Engineer: The target is the cyanobacterial ATP-dependent Clp protease adapter protein ClpS: MSVETLEKRSTVRKHAPRYRVLLHNDDFNSMEYVVQTLVQTVPAITQPQAVSIMMEAHTNGKALVITCAQEHAEFYCETLRNHGLSSSIEPDD

The starting nanobody, numbered sequentially rather than by an antibody scheme, is: QLQLVESGGGLVQAGGSMRLSCAASRNSGIETMGWHRQAPGKQRELVAKISDSDTSYADSVKGRFTISRDNTKNTVYLQMNSLKVEDTAVYYCAANYLEELRRYWGQGTQVTVSS

Here is the predicted structure of the unmutated complex.
Amino acid sequence: MSVETLEKRSTVRKHAPRYRVLLHNDDFNSMEYVVQTLVQTVPAITQPQAVSIMMEAHTNGKALVITCAQEHAEFYCETLRNHGLSSSIEPDD
Amino acid sequence: QLQLVESGGGLVQAGGSMRLSCAASRNSGIETMGWHRQAPGKQRELVAKISDSDTSYADSVKGRFTISRDNTKNTVYLQMNSLKVEDTAVYYCAANYLEELRRYWGQGTQVTVSS
């Protein structure tokens, strides 16, 4: 590990690691089902935001739902999957 | 609490026809019903779905398969015509209940198409 690598770690320590919760397209679920599930699962998301997320996933194959702390991201992802939606998490760059 | 029971599978020669049925144990709250299939070594894929506002099919089955629903029996059907060997798979019934925000699956029924 170089000195430069240690300096980069020090620079980045300003905030806790965050994760992106993603919604993936699913051709079985209706638009209303997806929107209601997002609003119920993620309190920070309004209905207009959920519609935008659903439309983006439909158009682009995936959409960002929320960026948050790892434990919340894991909970949201698991809960979305339990409702029958396709979801994953990944580290936020 | 909700049970989905598939029936009607089996062995059929290529070019033949087969009708699958899926019965739901209760009728209230069903928003969408449909069929997925999973061939050996492949991922489960959507075949057909039906709701009050929409009916759709995978491209690979359009013109050959027809989905329909008998509301009095809580039963969805998949009529499969002009069957091909590549239609061989386990077929799974699925149902979404909107007010519960729940997806239910049947146990699956095998369809085998021989040449």
């Amino acid at each position: 590990m170089s000195v430069e690598t240690l300096e980069k770690r020090s620079t980045v320590r300003k905030h806790a690691p965050r994760y992106r919760v993603l919604l993936h397209n699913d051709d079985f679920n209706s638009m209303e089902y997806v929107v209601q599930t997002l609003v119920q699962t993620v309190p920070a998301i309004t209905q207009p935001q959920a519609v935008s997320i659903m439309m983006e996933a439909h158009t682009n194959g995936k959409a960002l739902v929320i960026t948050c702390a790892q434990e919340h991201a894991e909970f949201y992802c698991e809960t979305l999957r339990n409702h029958g939606l396709s979801s994953s998490i990944e580290p936020d760059d | 609490q909700l049970q989905l029971v598939e029936s009607g599978g089996g062995l059929v020669q290529a070019g033949g026809s087969m009708r699958l049925s899926c019965a739901a144990s209760r009728n209230s709250g069903i928003e969408t019903m449909g069929w997925h299939r999973q061939a050996p070594g492949k991922q489960r894929e959507l075949v057909a779905k039906i709701s009050d506002s929409d009916t759709s099919y995978a491209d690979s089955v359009k013109g050959r398969f027809t989905i329909s629903r008998d509301n009095t029996k809580n039963t969805v059907y998949l009529q499969m015509n002009s069957l091909k060997v590549e239609d061989t798979a386990v077929y799974y019934c699925a149902a979404n209940y909107l007010e519960e925000l729940r997806r239910y699956w049947g146990q699956g029924t095998q369809v085998t198409v021989s040449s």

Analyst: All structures and binding effects here are computed predictions, not measurements.

Engineer: In the first trial, does the binder bind better with asparagine 96 to tyrosine and tyrosine 97 to methionine?

Analyst: No, it is predicted to be far worse. In CDR3, Asn96 lies against target Phe28 and Tyr33 and hydrogen-bonds to Asn29, while binder Tyr97 only grazes Tyr33. The variant cannot be placed reliably. Crowding at 96 is plausible, but neither mutation is isolated.

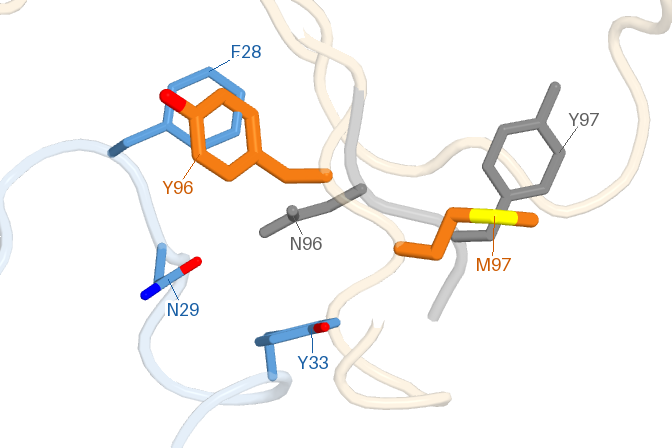
Asparagine 96 to tyrosine and tyrosine 97 to methionine, overlaid on the reference pose, with old side chains gray, new ones orange, and target Phe28, Asn29 and Tyr33 blue. Each close-up shows one of several predicted models, with close polar atoms joined by dashes; some don't hold up in repeat predictions, and the text doesn't count them.

Engineer: Which binds more strongly, leucine 101 to proline or the reference, our best design so far?

Analyst: The reference, by a large predicted margin. Its CDR3 Leu101 contacts target Tyr33, Gln36 and Gln40, with backbone hydrogen bonds to Tyr33 and His83. The variant has no dependable pose. Proline lacks an amide hydrogen and restricts the backbone, which may disrupt that bonding.

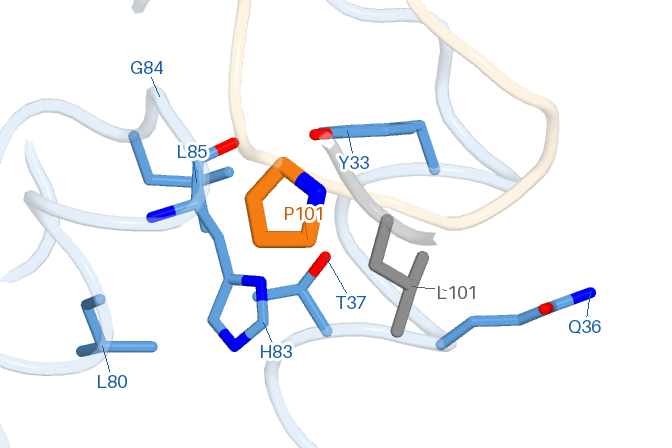
Leucine 101 to proline, overlaid on the reference pose near target Tyr33, Gln36 and His83.

Engineer: Is arginine 103 to leucine better, worse or equivalent?

Analyst: A better predicted binder, and the new reference. This CDR3 position gives up a salt bridge to target Asp26 and a hydrogen bond to Asn29. Leucine keeps the Phe28 contact, adding Gly84 and a backbone hydrogen bond to Tyr33. A compact hydrophobe may be cheaper to bury here than a charge. The gain comes despite binder Glu31 approaching the like-charged target Glu32.

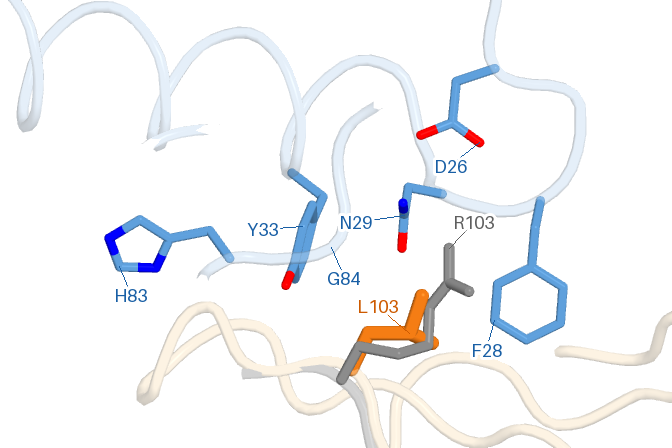
Arginine 103 to leucine, with target Asp26, Phe28, Asn29, Tyr33 and Gly84.

Engineer: Is tyrosine 97 to arginine with leucine 103 to glycine an upgrade?

Analyst: No, a large predicted downgrade, with no trustworthy pose. Glycine removes the side chain resting on target Phe28 and Gly84 and may loosen the loop, though arginine could also contribute.

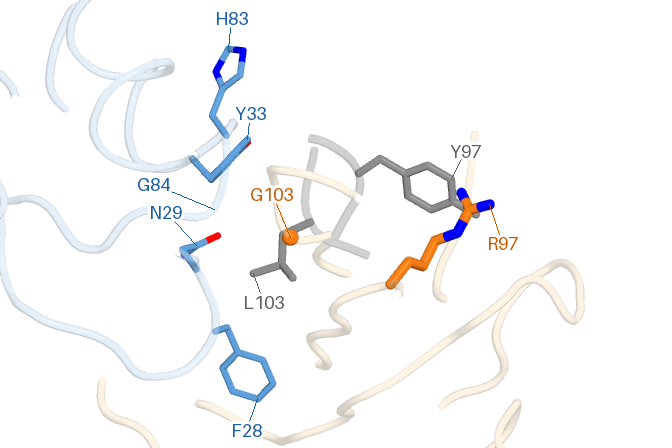
Leucine 103 to glycine and tyrosine 97 to arginine, with target Phe28, Tyr33 and Gly84.

Engineer: Does asparagine 96 to glutamate improve binding?

Analyst: No, predicted binding is far worse, and the placement is uncertain. Glutamate is longer, charged and unable to donate a side-chain hydrogen bond, so it probably cannot replace the amide beside target Phe28, Asn29 and Tyr33.

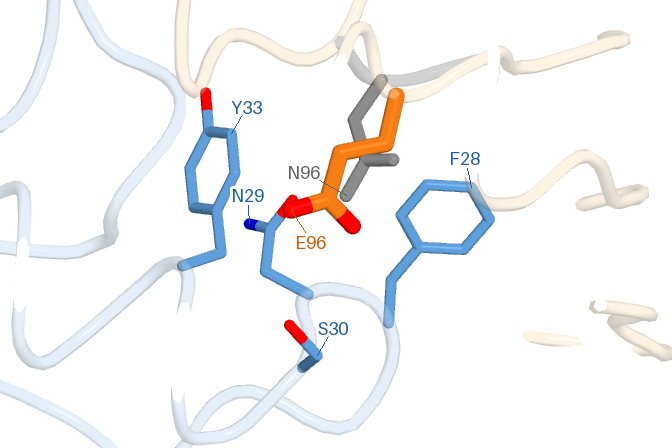
Asparagine 96 to glutamate, overlaid on the reference pose near target Phe28, Asn29 and Tyr33.

Engineer: How does serine 51 to leucine with arginine 102 to methionine rank against the reference?

Analyst: The variant is predicted to be stronger, so both mutations carry forward. In CDR2, position 51 goes from no steady contact to brushing target Ser30. In CDR3, Met102 keeps arginine's backbone hydrogen bond to target Tyr33. These contacts hardly explain the gain, and neither mutation can be credited alone.

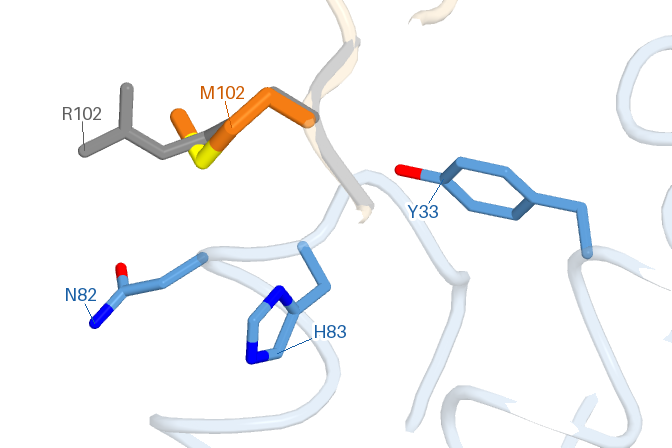
Arginine 102 to methionine, with target Tyr33, Asn82 and His83.

Engineer: How do you evaluate glutamate 31 to leucine with leucine 101 to proline?

Analyst: A far worse predicted binder, without a reliable pose. Leucine in CDR1 removes the charge near target Glu32, but cannot make glutamate's hydrogen bond to target Ser30. Proline is already damaging alone and may account for the drop.

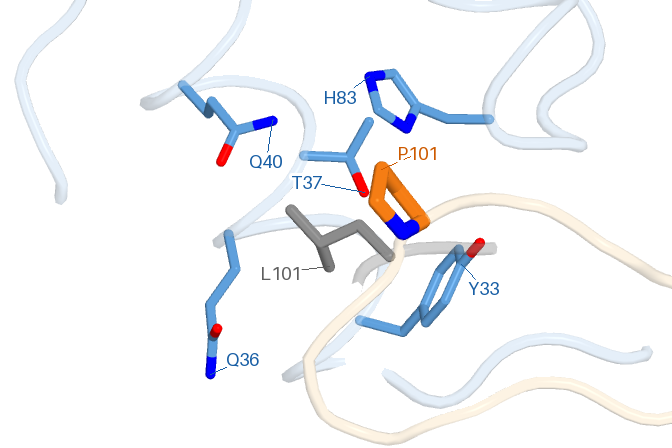
Leucine 101 to proline, overlaid on the reference pose near target Tyr33, Gln36, Gln40 and His83.

Engineer: Is alanine 95 to phenylalanine an upgrade?

Analyst: No, more of a sidegrade in the predictions, so the reference stays. This CDR3 alanine skims target Phe28, while phenylalanine finds no consistent contact. The ring apparently adds nothing to the interface.

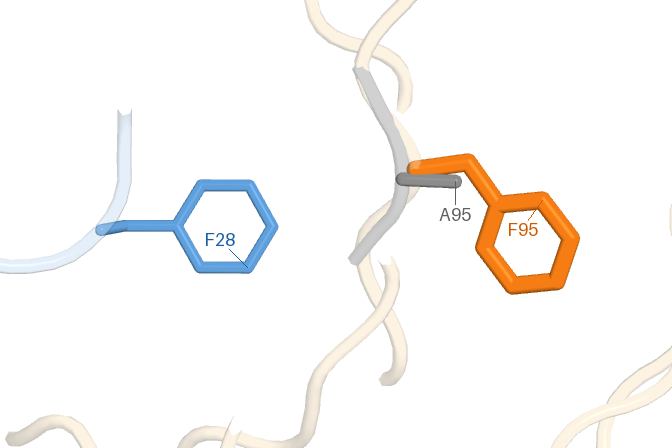
Alanine 95 to phenylalanine, with target Phe28.

Engineer: Does it bind better with glycine 34 to phenylalanine and tyrosine 97 to methionine?

Analyst: No, the prediction is far worse, with no convincing pose. Gly34 in CDR1 lightly touches target Phe28, where another ring may not fit. However, Met97 appears in both this trial and the first, and could share the blame.

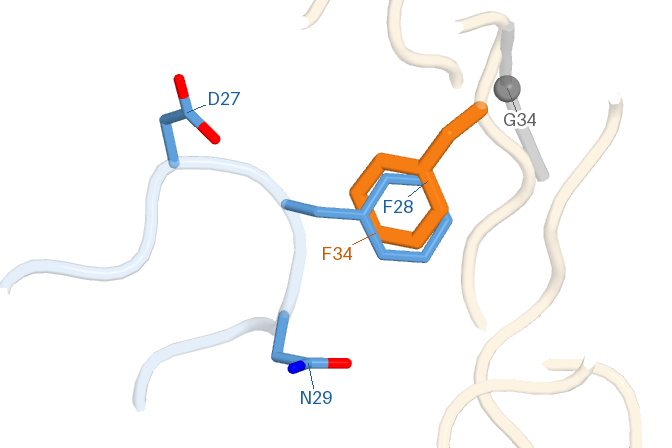
Glycine 34 to phenylalanine, overlaid on the reference pose near target Asp27, Phe28 and Asn29.

Engineer: Which is stronger, tyrosine 97 to aspartate or the reference?

Analyst: The variant is predicted to bind more strongly and becomes the reference. Both residues only graze target Tyr33, so contacts do not explain it. An effect on loop shape or overall charge is possible.

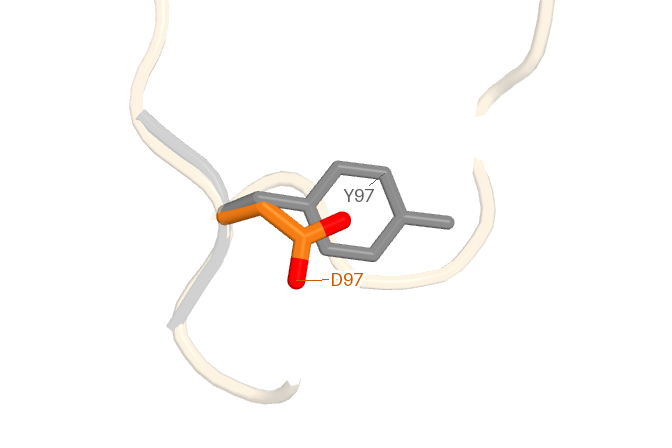
Tyrosine 97 to aspartate, with no target residue close enough to draw.

Engineer: Is leucine 103 to phenylalanine better, worse or equivalent?

Analyst: A worse binder, as modelled. The ring reaches target Asn29 and His83 besides Phe28 and Gly84, and binder Leu46 gains contact with Phe28. But binder Asn96 loses its Phe28 contact, and Leu101 its backbone hydrogen bond to target Tyr33. The extra bulk seems to displace its neighbours.

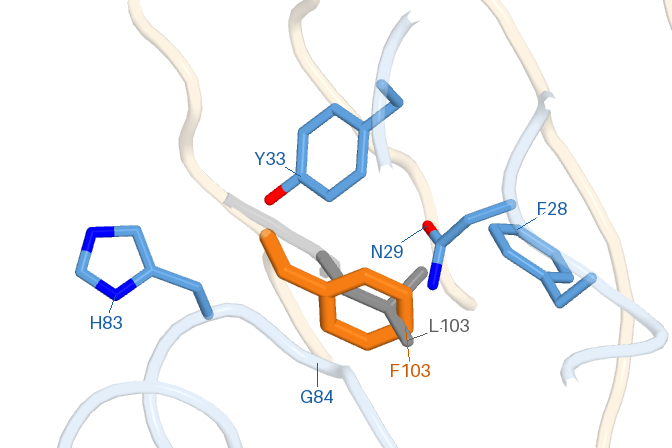
Leucine 103 to phenylalanine, with target Phe28, Asn29, His83 and Gly84.

Engineer: Is aspartate 97 to tyrosine with leucine 103 to arginine an upgrade?

Analyst: No, a large computed downgrade. Tyr97 still just brushes target Tyr33. Arg103 restores the salt bridge to target Asp26 and hydrogen-bonds to Asn29 and the Gly84 backbone, yet these bonds may not repay the cost of shedding water. The trial reverses two separate gains, so both mutations probably matter.

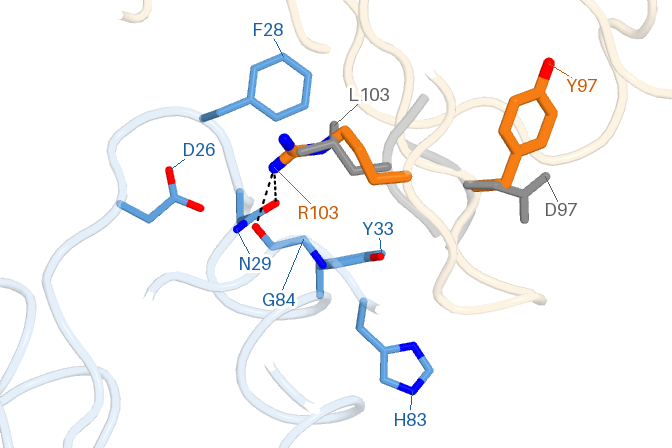
Leucine 103 to arginine and aspartate 97 to tyrosine, with target Asp26, Asn29, Tyr33 and Gly84.

Engineer: Does leucine 98 to asparagine improve binding?

Analyst: No, it is expected to bind worse. Leu98 in CDR3 rests against target Glu32 and Tyr33, whereas asparagine only skims Tyr33 and Gln36. Binder Lys49 also loses its packing against target Asp27. Nonpolar bulk seems to cover this helix better.

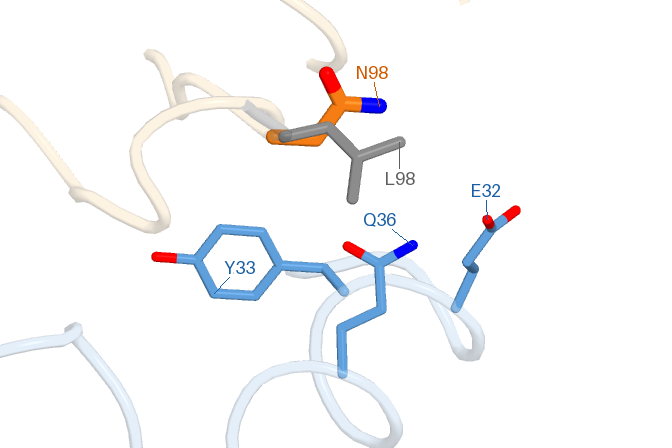
Leucine 98 to asparagine, with target Glu32, Tyr33 and Gln36.

Engineer: How does leucine 101 to glutamine rank?

Analyst: The reference is predicted to bind far more strongly. Glutamine keeps both backbone hydrogen bonds and adds a hydrogen bond to target Thr37, but loses leucine's contacts with Gln36 and Gln40. Binder Lys49 again loses packing against target Asp27. The new bond apparently cannot replace the hydrophobic fit.

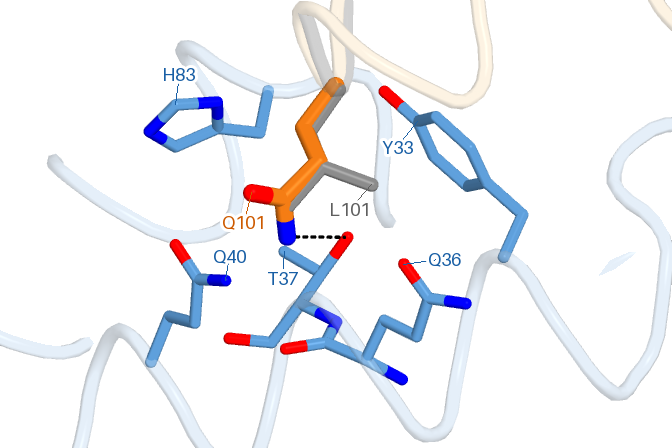
Leucine 101 to glutamine, with target Tyr33, Gln36, Thr37 and Gln40.

Engineer: How do you evaluate lysine 49 to histidine?

Analyst: A far worse predicted binder. This CDR2 position keeps its hydrogen bond to the target Asp27 backbone and its Phe28 contact, but no longer lies against Asp27. Target Phe28 gains binder Leu46 and loses Asn96. Lysine's reach and positive charge probably suit this acidic loop better than a mostly neutral ring.

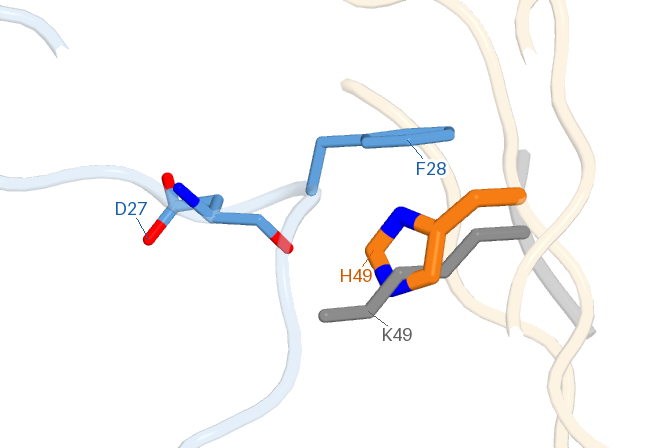
Lysine 49 to histidine, with target Asp27 and Phe28.

Engineer: Is asparagine 96 to tryptophan an upgrade?

Analyst: No, a steep predicted downgrade, with no settled pose. Tryptophan is probably too large for asparagine's place by target Phe28, Asn29 and Tyr33, consistent with the other, larger replacements there.

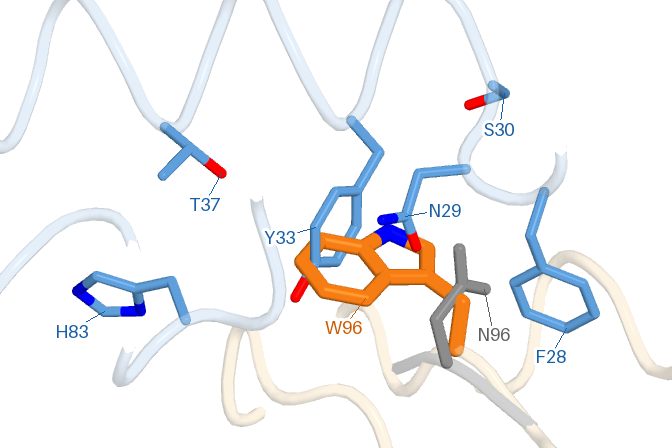
Asparagine 96 to tryptophan, overlaid on the reference pose near target Phe28, Asn29 and Tyr33.

Engineer: Does it bind better with methionine 102 to lysine?

Analyst: No, predicted binding is worse. The backbone hydrogen bond to target Tyr33 persists, so contacts give no explanation. Positive charge may be unfavorable here, which would fit the earlier gain from the pair that removed arginine.

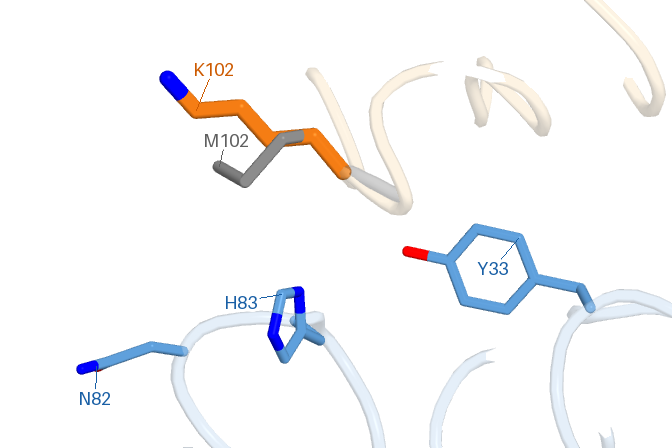
Methionine 102 to lysine, with target Tyr33, Asn82 and His83.

Engineer: Which is stronger, the reference or threonine 32 to serine with leucine 98 to threonine?

Analyst: The reference, by a wide computed margin. Thr32 in CDR1 meets target Phe28, and binder Leu98 covers target Glu32 and Tyr33. Both mutations trim nonpolar surface, but the variant has no reliable pose and their effects cannot be separated.

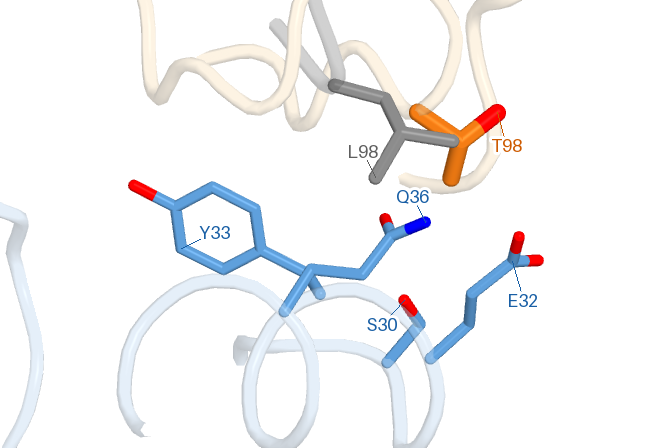
Leucine 98 to threonine, with target Glu32, Tyr33 and Gln36.

Engineer: Which design is best overall?

Analyst: The one carrying serine 51 to leucine, tyrosine 97 to aspartate, arginine 102 to methionine and arginine 103 to leucine. It has a confidently modelled interface and is predicted to bind far better than the start: QLQLVESGGGLVQAGGSMRLSCAASRNSGIETMGWHRQAPGKQRELVAKILDSDTSYADSVKGRFTISRDNTKNTVYLQMNSLKVEDTAVYYCAANDLEELMLYWGQGTQVTVSS

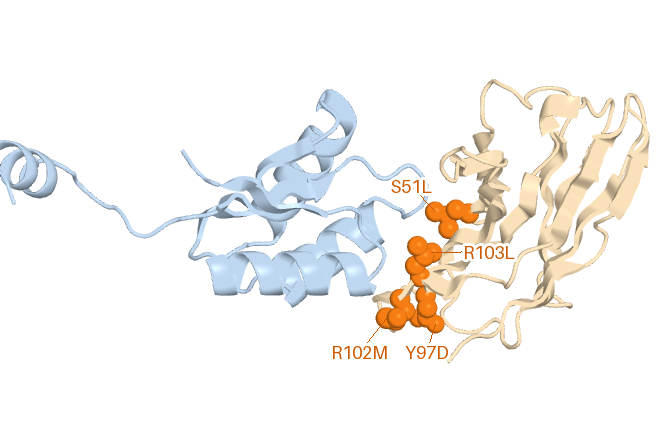
The final complex, with the target pale blue, the binder pale orange and the changed side chains as orange spheres.

Engineer: What does this target want from a binder?

Analyst: The predictions favor a close fit around target Phe28 and Tyr33. Binder Thr32, His36, Lys49, Ala94, Asn96 and Leu103 surround the former, while Asn96, Leu98, Leu101 and the backbone of 102 engage the latter.

On the binder, they favor a small neutral amide at 96, lysine at 49, and leucine-sized hydrophobes at 98, 101 and 103. Aspartate at 97 and methionine at 102 are preferred for less clear reasons, and Leu51 is never assessed alone. They disfavor proline at 101, larger residues at 96, phenylalanine at 103, and trading those leucines' nonpolar contacts for extra hydrogen bonds or a salt bridge.